Variants of a nanobody against arsenate reductase

The target is an Actinomycetes arsenate reductase, possibly one domain of it: MDIDATFLPSSCTLPTAERPLRLAEFADLFARSASGPVRVSPTRLRLTLDDDPVVLATARDLAGRESACCSFFTFDFGDGGALTVDVPPAQATVLDGLERLAR

The starting nanobody, numbered sequentially rather than by an antibody scheme, is: QLQLVESGGGLVQAGGSMRLSCAASGTDDFLFNGWHRQAPGKQRELVAKIFDGEIDYDDSVKGRFTISRDNTKNTVYLQMNSLKVEDTAVYYCAAITDGRVLRMYWGQGTQVTVSS

The two are predicted to dock like this:
């Protein structure tokens, strides 16, 4: 489900809970996950994607595009499809949204 | 380690022009994001994006600012024309690492002051 572009002006300087993540793309990616998410802390979410080059390349492309819009994400692509997402404390609620998509 | 160094800022009269530069060093595993600015008491905002072949501008600077890249020098530029007092801010260059960890890196910033 997309949030109307009128809530996101031409630039994405500080993502908030009101700004859309790329919901449909994230949802499609998470449907191909090997397991559900693990909320490690209020600021850290761990995902395990299928260890498949196509899935991992899609995730990397999506993370790069999201980071270009929303300056507070850190994505760490570990071995075996591991993906760790970190945000500063002020954006912990953004991880709540991402976690719901990954379930 | 990726490092970004901005230059070219300073004092300029309204209506004038200024060119900012941002040189990247330390690694080749990155993509430039663009230029951001932060005025006193305001949040940092994206001014001009040059990411993965896409160029876009905040509405407040469209037609006045031009972002460009010199592929041979790992450098991006912001040409600022028809400057207004409202453009006064610290301007930051940004890039995203393109390795195991994807995160945004910032330069130290360069002050642009537009006087009337």

All structures and binding outcomes here are computed predictions, not measurements.

Is it true that mutating the binder's Tyr57 to Gln and Gly99 to Trp would leave binding unaffected? No, predicted binding drops. Tyr57, in CDR2, has no steady target contact, while Gly99, in CDR3, hydrogen-bonds through its backbone to target Arg60. A bulky indole may not fit where glycine does, though the variant cannot be placed reliably. The starting design remains the parent, the best so far, on which each new variant is built.

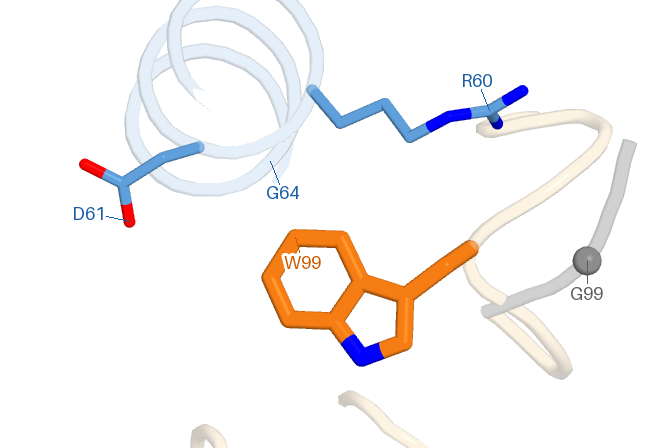
Gly99 to Trp near target Arg60, Asp61 and Gly64, with the old side chain gray, the new one orange and target residues blue. Each close-up shows one of several predicted models, with close polar atoms joined by dashes; a bond that most other predictions lack is treated as absent in the text.

Suppose Phe51 to Trp and Arg100 to Val were introduced. What would happen to binding? It is predicted to weaken. In the parent, Phe51 of CDR2 rests against the target helix at Gly64 and Ala68. Arg100 of CDR3 forms a salt bridge with target Asp76 and pairs its backbone with target Phe77. The new contacts are uncertain, but valine cannot supply that charge, and tryptophan may crowd the helix.

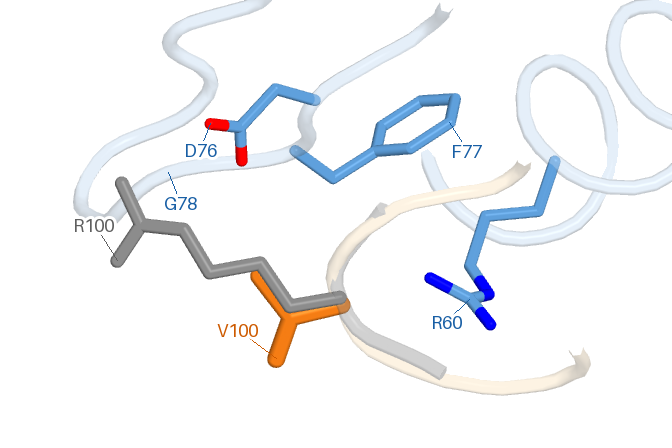
Arg100 to Val near target Arg60, Asp76 and Phe77.

Now, Val101 to Ser with Met104 to Gln: good idea or bad idea? Neither, really. Predicted binding holds about steady, and the parent stays. Serine replaces valine's packing against target Asp76 with a hydrogen bond, and glutamine lies against target Ser71 as methionine did. Both CDR3 positions face polar partners, which may explain the tolerance.

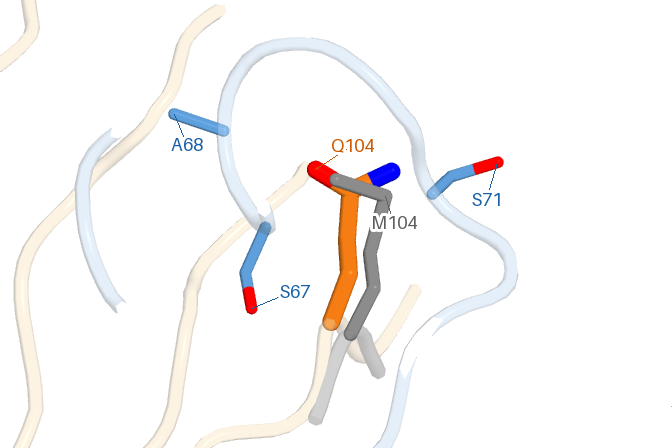
Met104 to Gln near target Ser67, Ala68 and Ser71.

Would Ile96 to Gly and Arg100 to Leu leave binding as it is? No, predicted binding falls sharply. Ile96, in CDR3, covers target Ser67 and Ala68. No dependable pose emerges, but glycine has no side chain to cover them with, and leucine cannot form the salt bridge to target Asp76. Either loss could matter.

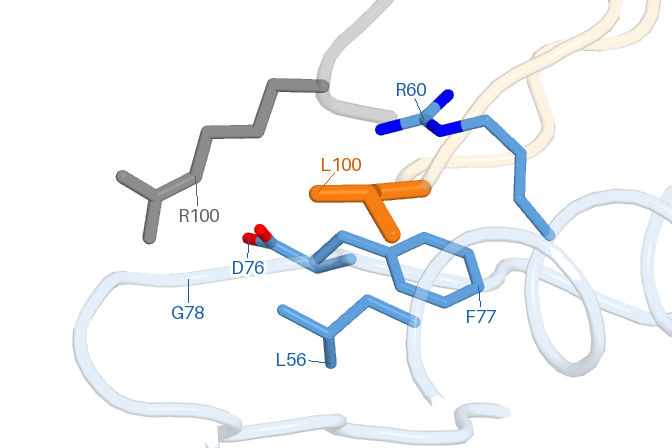
Arg100 to Leu, laid onto the parent's pose, near target Arg60, Asp76 and Phe77.

What would happen with Arg100 to His and Arg103 to Ile? Binding is expected to weaken. These CDR3 arginines lie along the target strand, at Asp76 and Thr74 respectively. The variant's placement is unclear, but histidine, shorter and mostly neutral, is probably a poor partner for the aspartate. The share due to isoleucine cannot be separated.

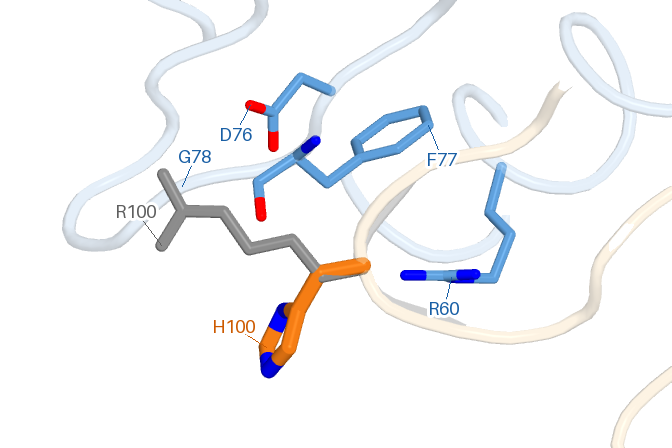
Arg100 to His near target Arg60, Asp76 and Phe77.

How about Phe51 to Met with Tyr57 to Phe, good idea or bad? Bad idea; predicted binding drops. A flexible chain replaces the ring that lay on target Gly64 and Ala68, and binder position 57 loses a hydroxyl that had no steady target partner. Without a trustworthy pose, neither mutation can be singled out.

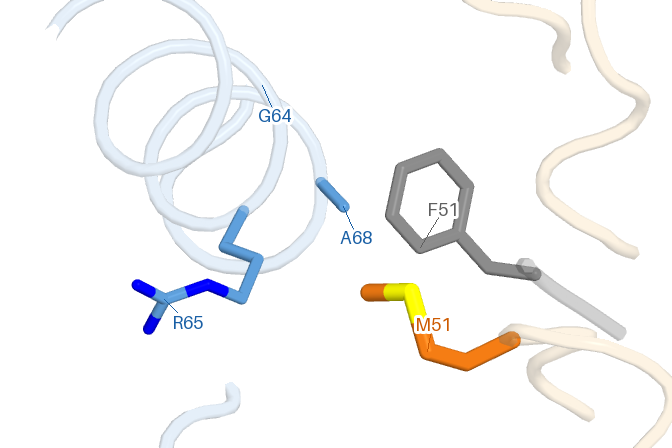
Phe51 to Met near target Gly64, Arg65 and Ala68.

Is binding indifferent to Gly99 to Glu and Arg103 to Ser? No, it is predicted to fall a long way. Gly99 meets target Arg60, so an acid might seem welcome, but target Asp61 is next door, and the loop may need glycine's flexibility. Serine also offers less surface than arginine to target Thr74. These are inferences, since the new contacts are unresolved.

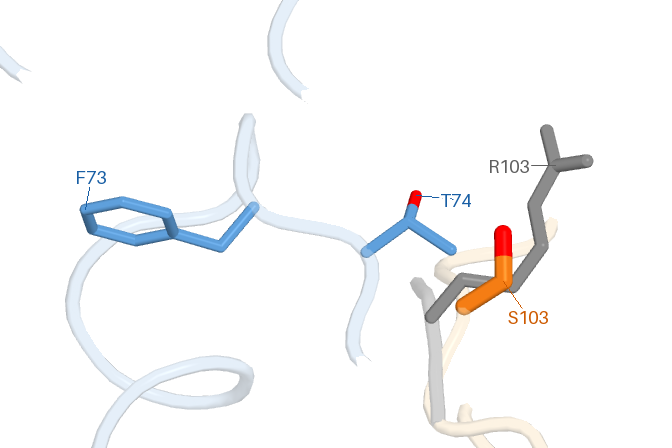
Arg103 to Ser near target Phe73 and Thr74.

Suppose we introduce Asp29 to Ser in CDR1 and Glu54 to Gly in CDR2. What follows? Predicted binding weakens. Neither original residue touches the target steadily, and the variant has no reliable pose, so the contacts do not explain this result.

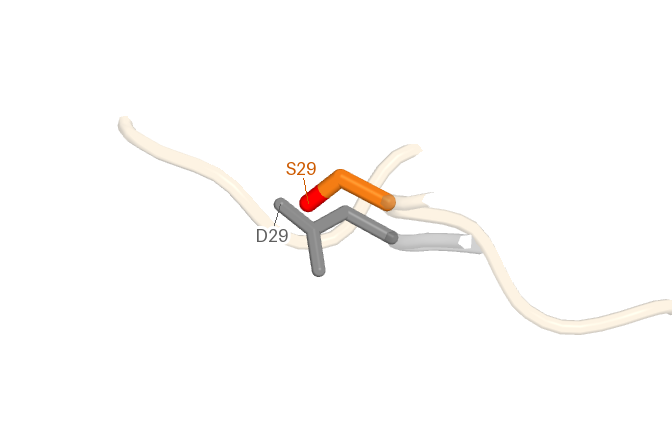
Asp29 to Ser, with no target residue close enough to draw.

Phe51 to Tyr with Leu102 to Tyr: a good move or a bad one? A good one; predicted affinity rises, and this variant becomes the parent. Tyr51 keeps the contact with target Ala68 and hydrogen-bonds to the backbone of target Gly64. In CDR3, Leu102 touched target Ala63 and Phe77. Tyr102 extends that packing to target Arg60, Gly64 and Phe75, keeping the backbone hydrogen bond to Phe75. Its ring appears to span helix and strand more fully. Binder Asp52 also no longer sits close to the like charge of target Asp61. Either mutation, or both, could supply the gain.

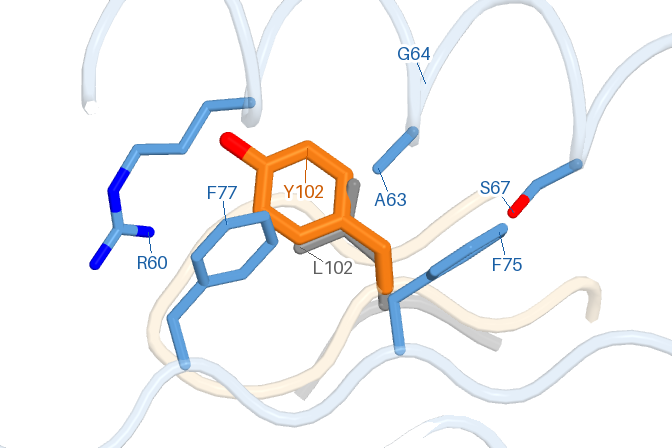
Leu102 to Tyr near target Arg60, Ala63, Gly64, Phe75 and Phe77.

Is it true that Tyr51 to Thr and Arg100 to Lys would make no difference? No, predicted binding drops steeply. Threonine is probably too short to reproduce tyrosine's contacts with target Gly64 and Ala68. Lysine keeps the charge facing target Asp76 but lacks arginine's broad, flat hydrogen-bonding group. The pose is too uncertain to confirm either explanation.

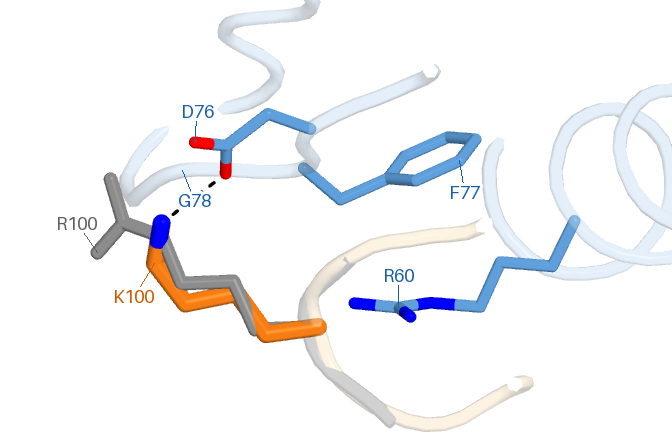
Arg100 to Lys near target Arg60, Asp76 and Phe77.

What if Tyr51 to Met and Val101 to Thr were introduced? Binding is predicted to improve, and both pass into the new parent. Met51 gives up the hydrogen bond to target Gly64 and lies against target Arg65 and Ala68, while Thr101 hydrogen-bonds to target Asp76, where valine only packed. Elsewhere, Phe32 of CDR1 reaches target Ala68, and Tyr102 gains a backbone hydrogen bond to target Ser67 while losing its packing against Phe75. Methionine at 51 fared worse earlier alongside Tyr57 to Phe, so its surroundings or its companion mutation probably matter.

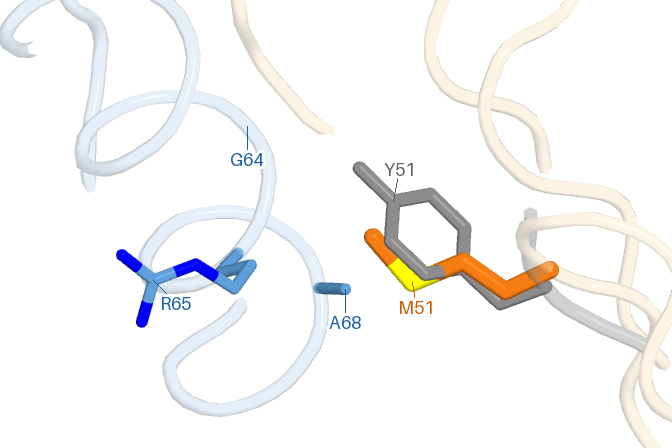
Tyr51 to Met near target Gly64, Arg65 and Ala68.

Take Arg100 to Tyr with Thr101 to Asn: good idea or bad? Bad idea; computed binding is far weaker. Both parent residues engage target Asp76, through a salt bridge and a hydrogen bond. The variant's contacts cannot be assigned, but removing the charge while altering its neighbor plausibly loosens the hold on the strand.

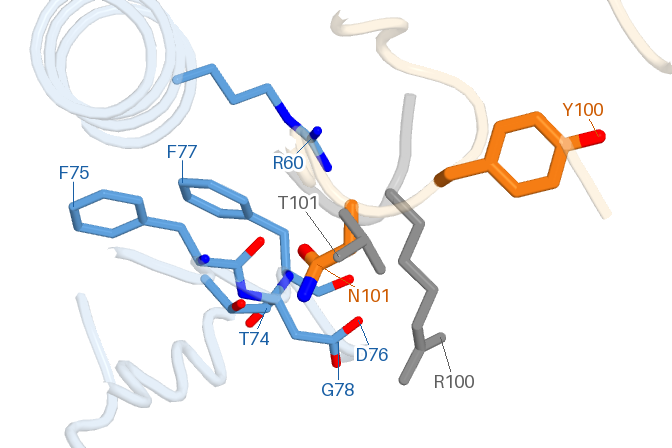
Arg100 to Tyr and Thr101 to Asn, laid onto the parent's pose, near target Thr74, Asp76 and Phe77.

Would Thr97 to Pro and Thr101 to Val leave binding unaffected? No, predicted binding rises, and this variant takes over as parent. Val101 trades the hydrogen bond to target Asp76 back for packing. Tyr102 gains a hydrogen bond to target Arg60 and loses the one to Ser67. Binder position 97 has no steady target contact before or after. Proline may stiffen CDR3 in a useful shape, though its effect is not isolated.

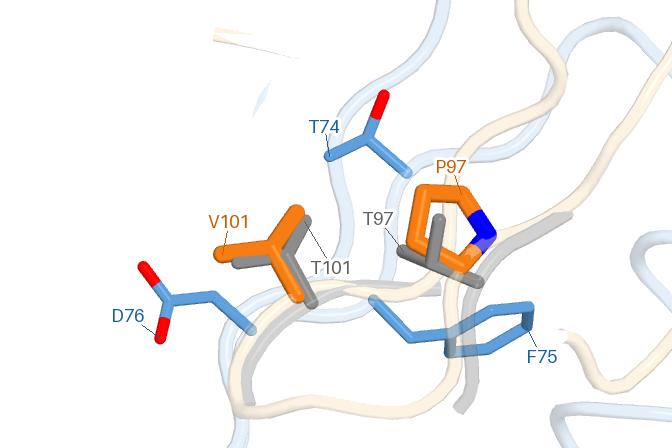
Thr97 to Pro and Thr101 to Val, with target Thr74, Phe75 and Asp76.

Suppose the binder carried Phe32 to His and Arg100 to Lys. How would it fare? Predicted binding weakens greatly. Yet His32 still touches target Ala68, and Lys100 keeps the salt bridge to target Asp76 and the backbone bond to Phe77. Its packing shifts from Asp76 to Phe77, and binder Leu31 settles against target Gly64. These contacts do not explain so large a loss, but they suggest that keeping a salt bridge is no guarantee.

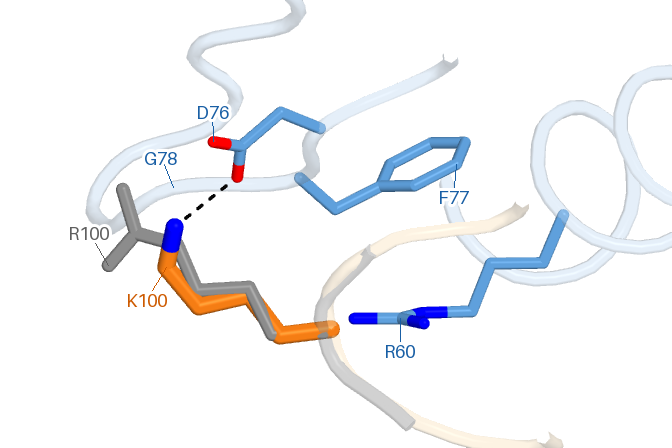
Arg100 to Lys near target Asp76, Phe77 and Gly78.

And Ile96 to His with Tyr102 to Phe, good or bad for binding? Bad; predicted affinity falls sharply. Phenylalanine lacks the hydroxyl for tyrosine's hydrogen bond to target Arg60, and histidine puts a polar ring where isoleucine met target Ser67 and Ala68. Both are plausible costs, though no reliable structure shows them.

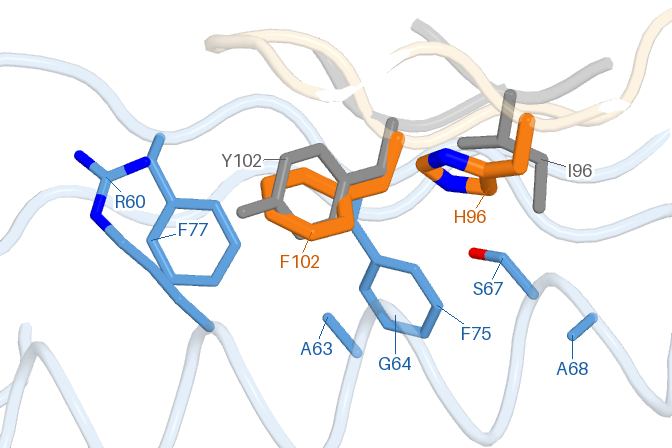
Ile96 to His and Tyr102 to Phe near target Arg60, Ser67, Ala68 and Phe77.

Is it true that Leu31 to Ile and Tyr102 to Arg would change nothing? No, modelled binding is much weaker, and the parent stays. Leu31, in CDR1, only grazes target Gly64, whereas Tyr102 nestles among target Arg60, Ala63, Gly64 and Phe77. Arginine would remove the ring and bring a positive charge near Arg60, a likely penalty, although the variant's pose is unresolved.

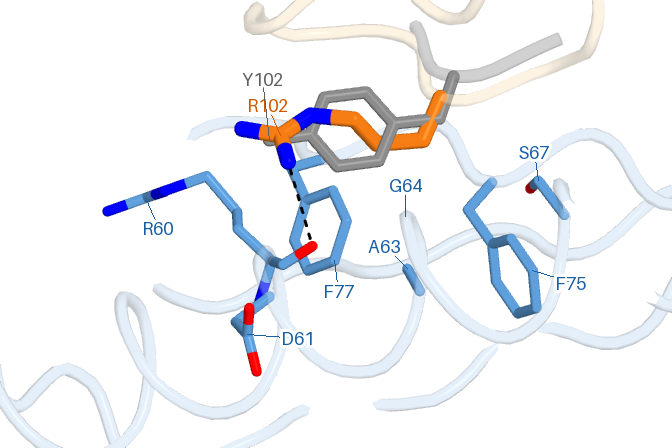
Tyr102 to Arg near target Arg60, Ala63, Gly64 and Phe77.

The best design overall carries Phe51 to Met, Thr97 to Pro and Leu102 to Tyr: QLQLVESGGGLVQAGGSMRLSCAASGTDDFLFNGWHRQAPGKQRELVAKIMDGEIDYDDSVKGRFTISRDNTKNTVYLQMNSLKVEDTAVYYCAAIPDGRVYRMYWGQGTQVTVSS

It is predicted to bind far better than the start, with moderate confidence in the modelled interface.

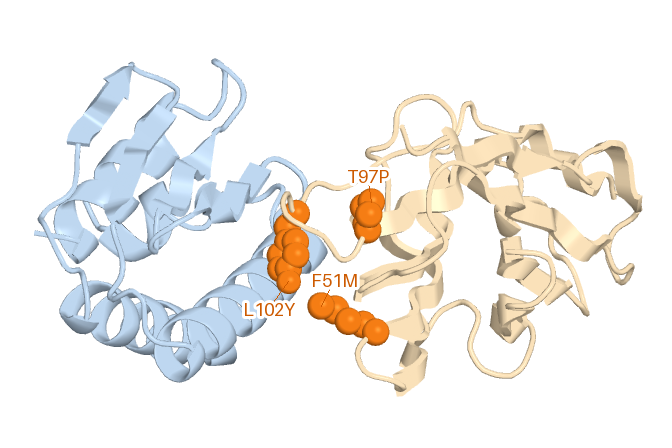
The final complex, with the target pale blue, the binder pale orange and side chains that differ from the start as orange spheres.

So what does this target want from a binder? The predictions favor a CDR3 that pairs its backbone with the target strand at Phe75 and Phe77 while covering the neighboring helix. On the binder, that means arginine at 100 for target Asp76, tyrosine at 102 between helix and strand, glycine at 99 beside target Arg60, and perhaps proline at 97 to shape the loop. Hydrophobic Phe32, Met51 and Ile96 gather around target Ala68. Binder positions 101 and 104 appear more forgiving, accepting some polar side chains.

The predictions argue against replacing binder Arg100, even with lysine, enlarging Gly99, shortening Arg103, giving up the hydrophobic side chain at 96, or taking the hydroxyl or ring from Tyr102. Because every variant changes a pair of residues, each of these preferences remains an inference.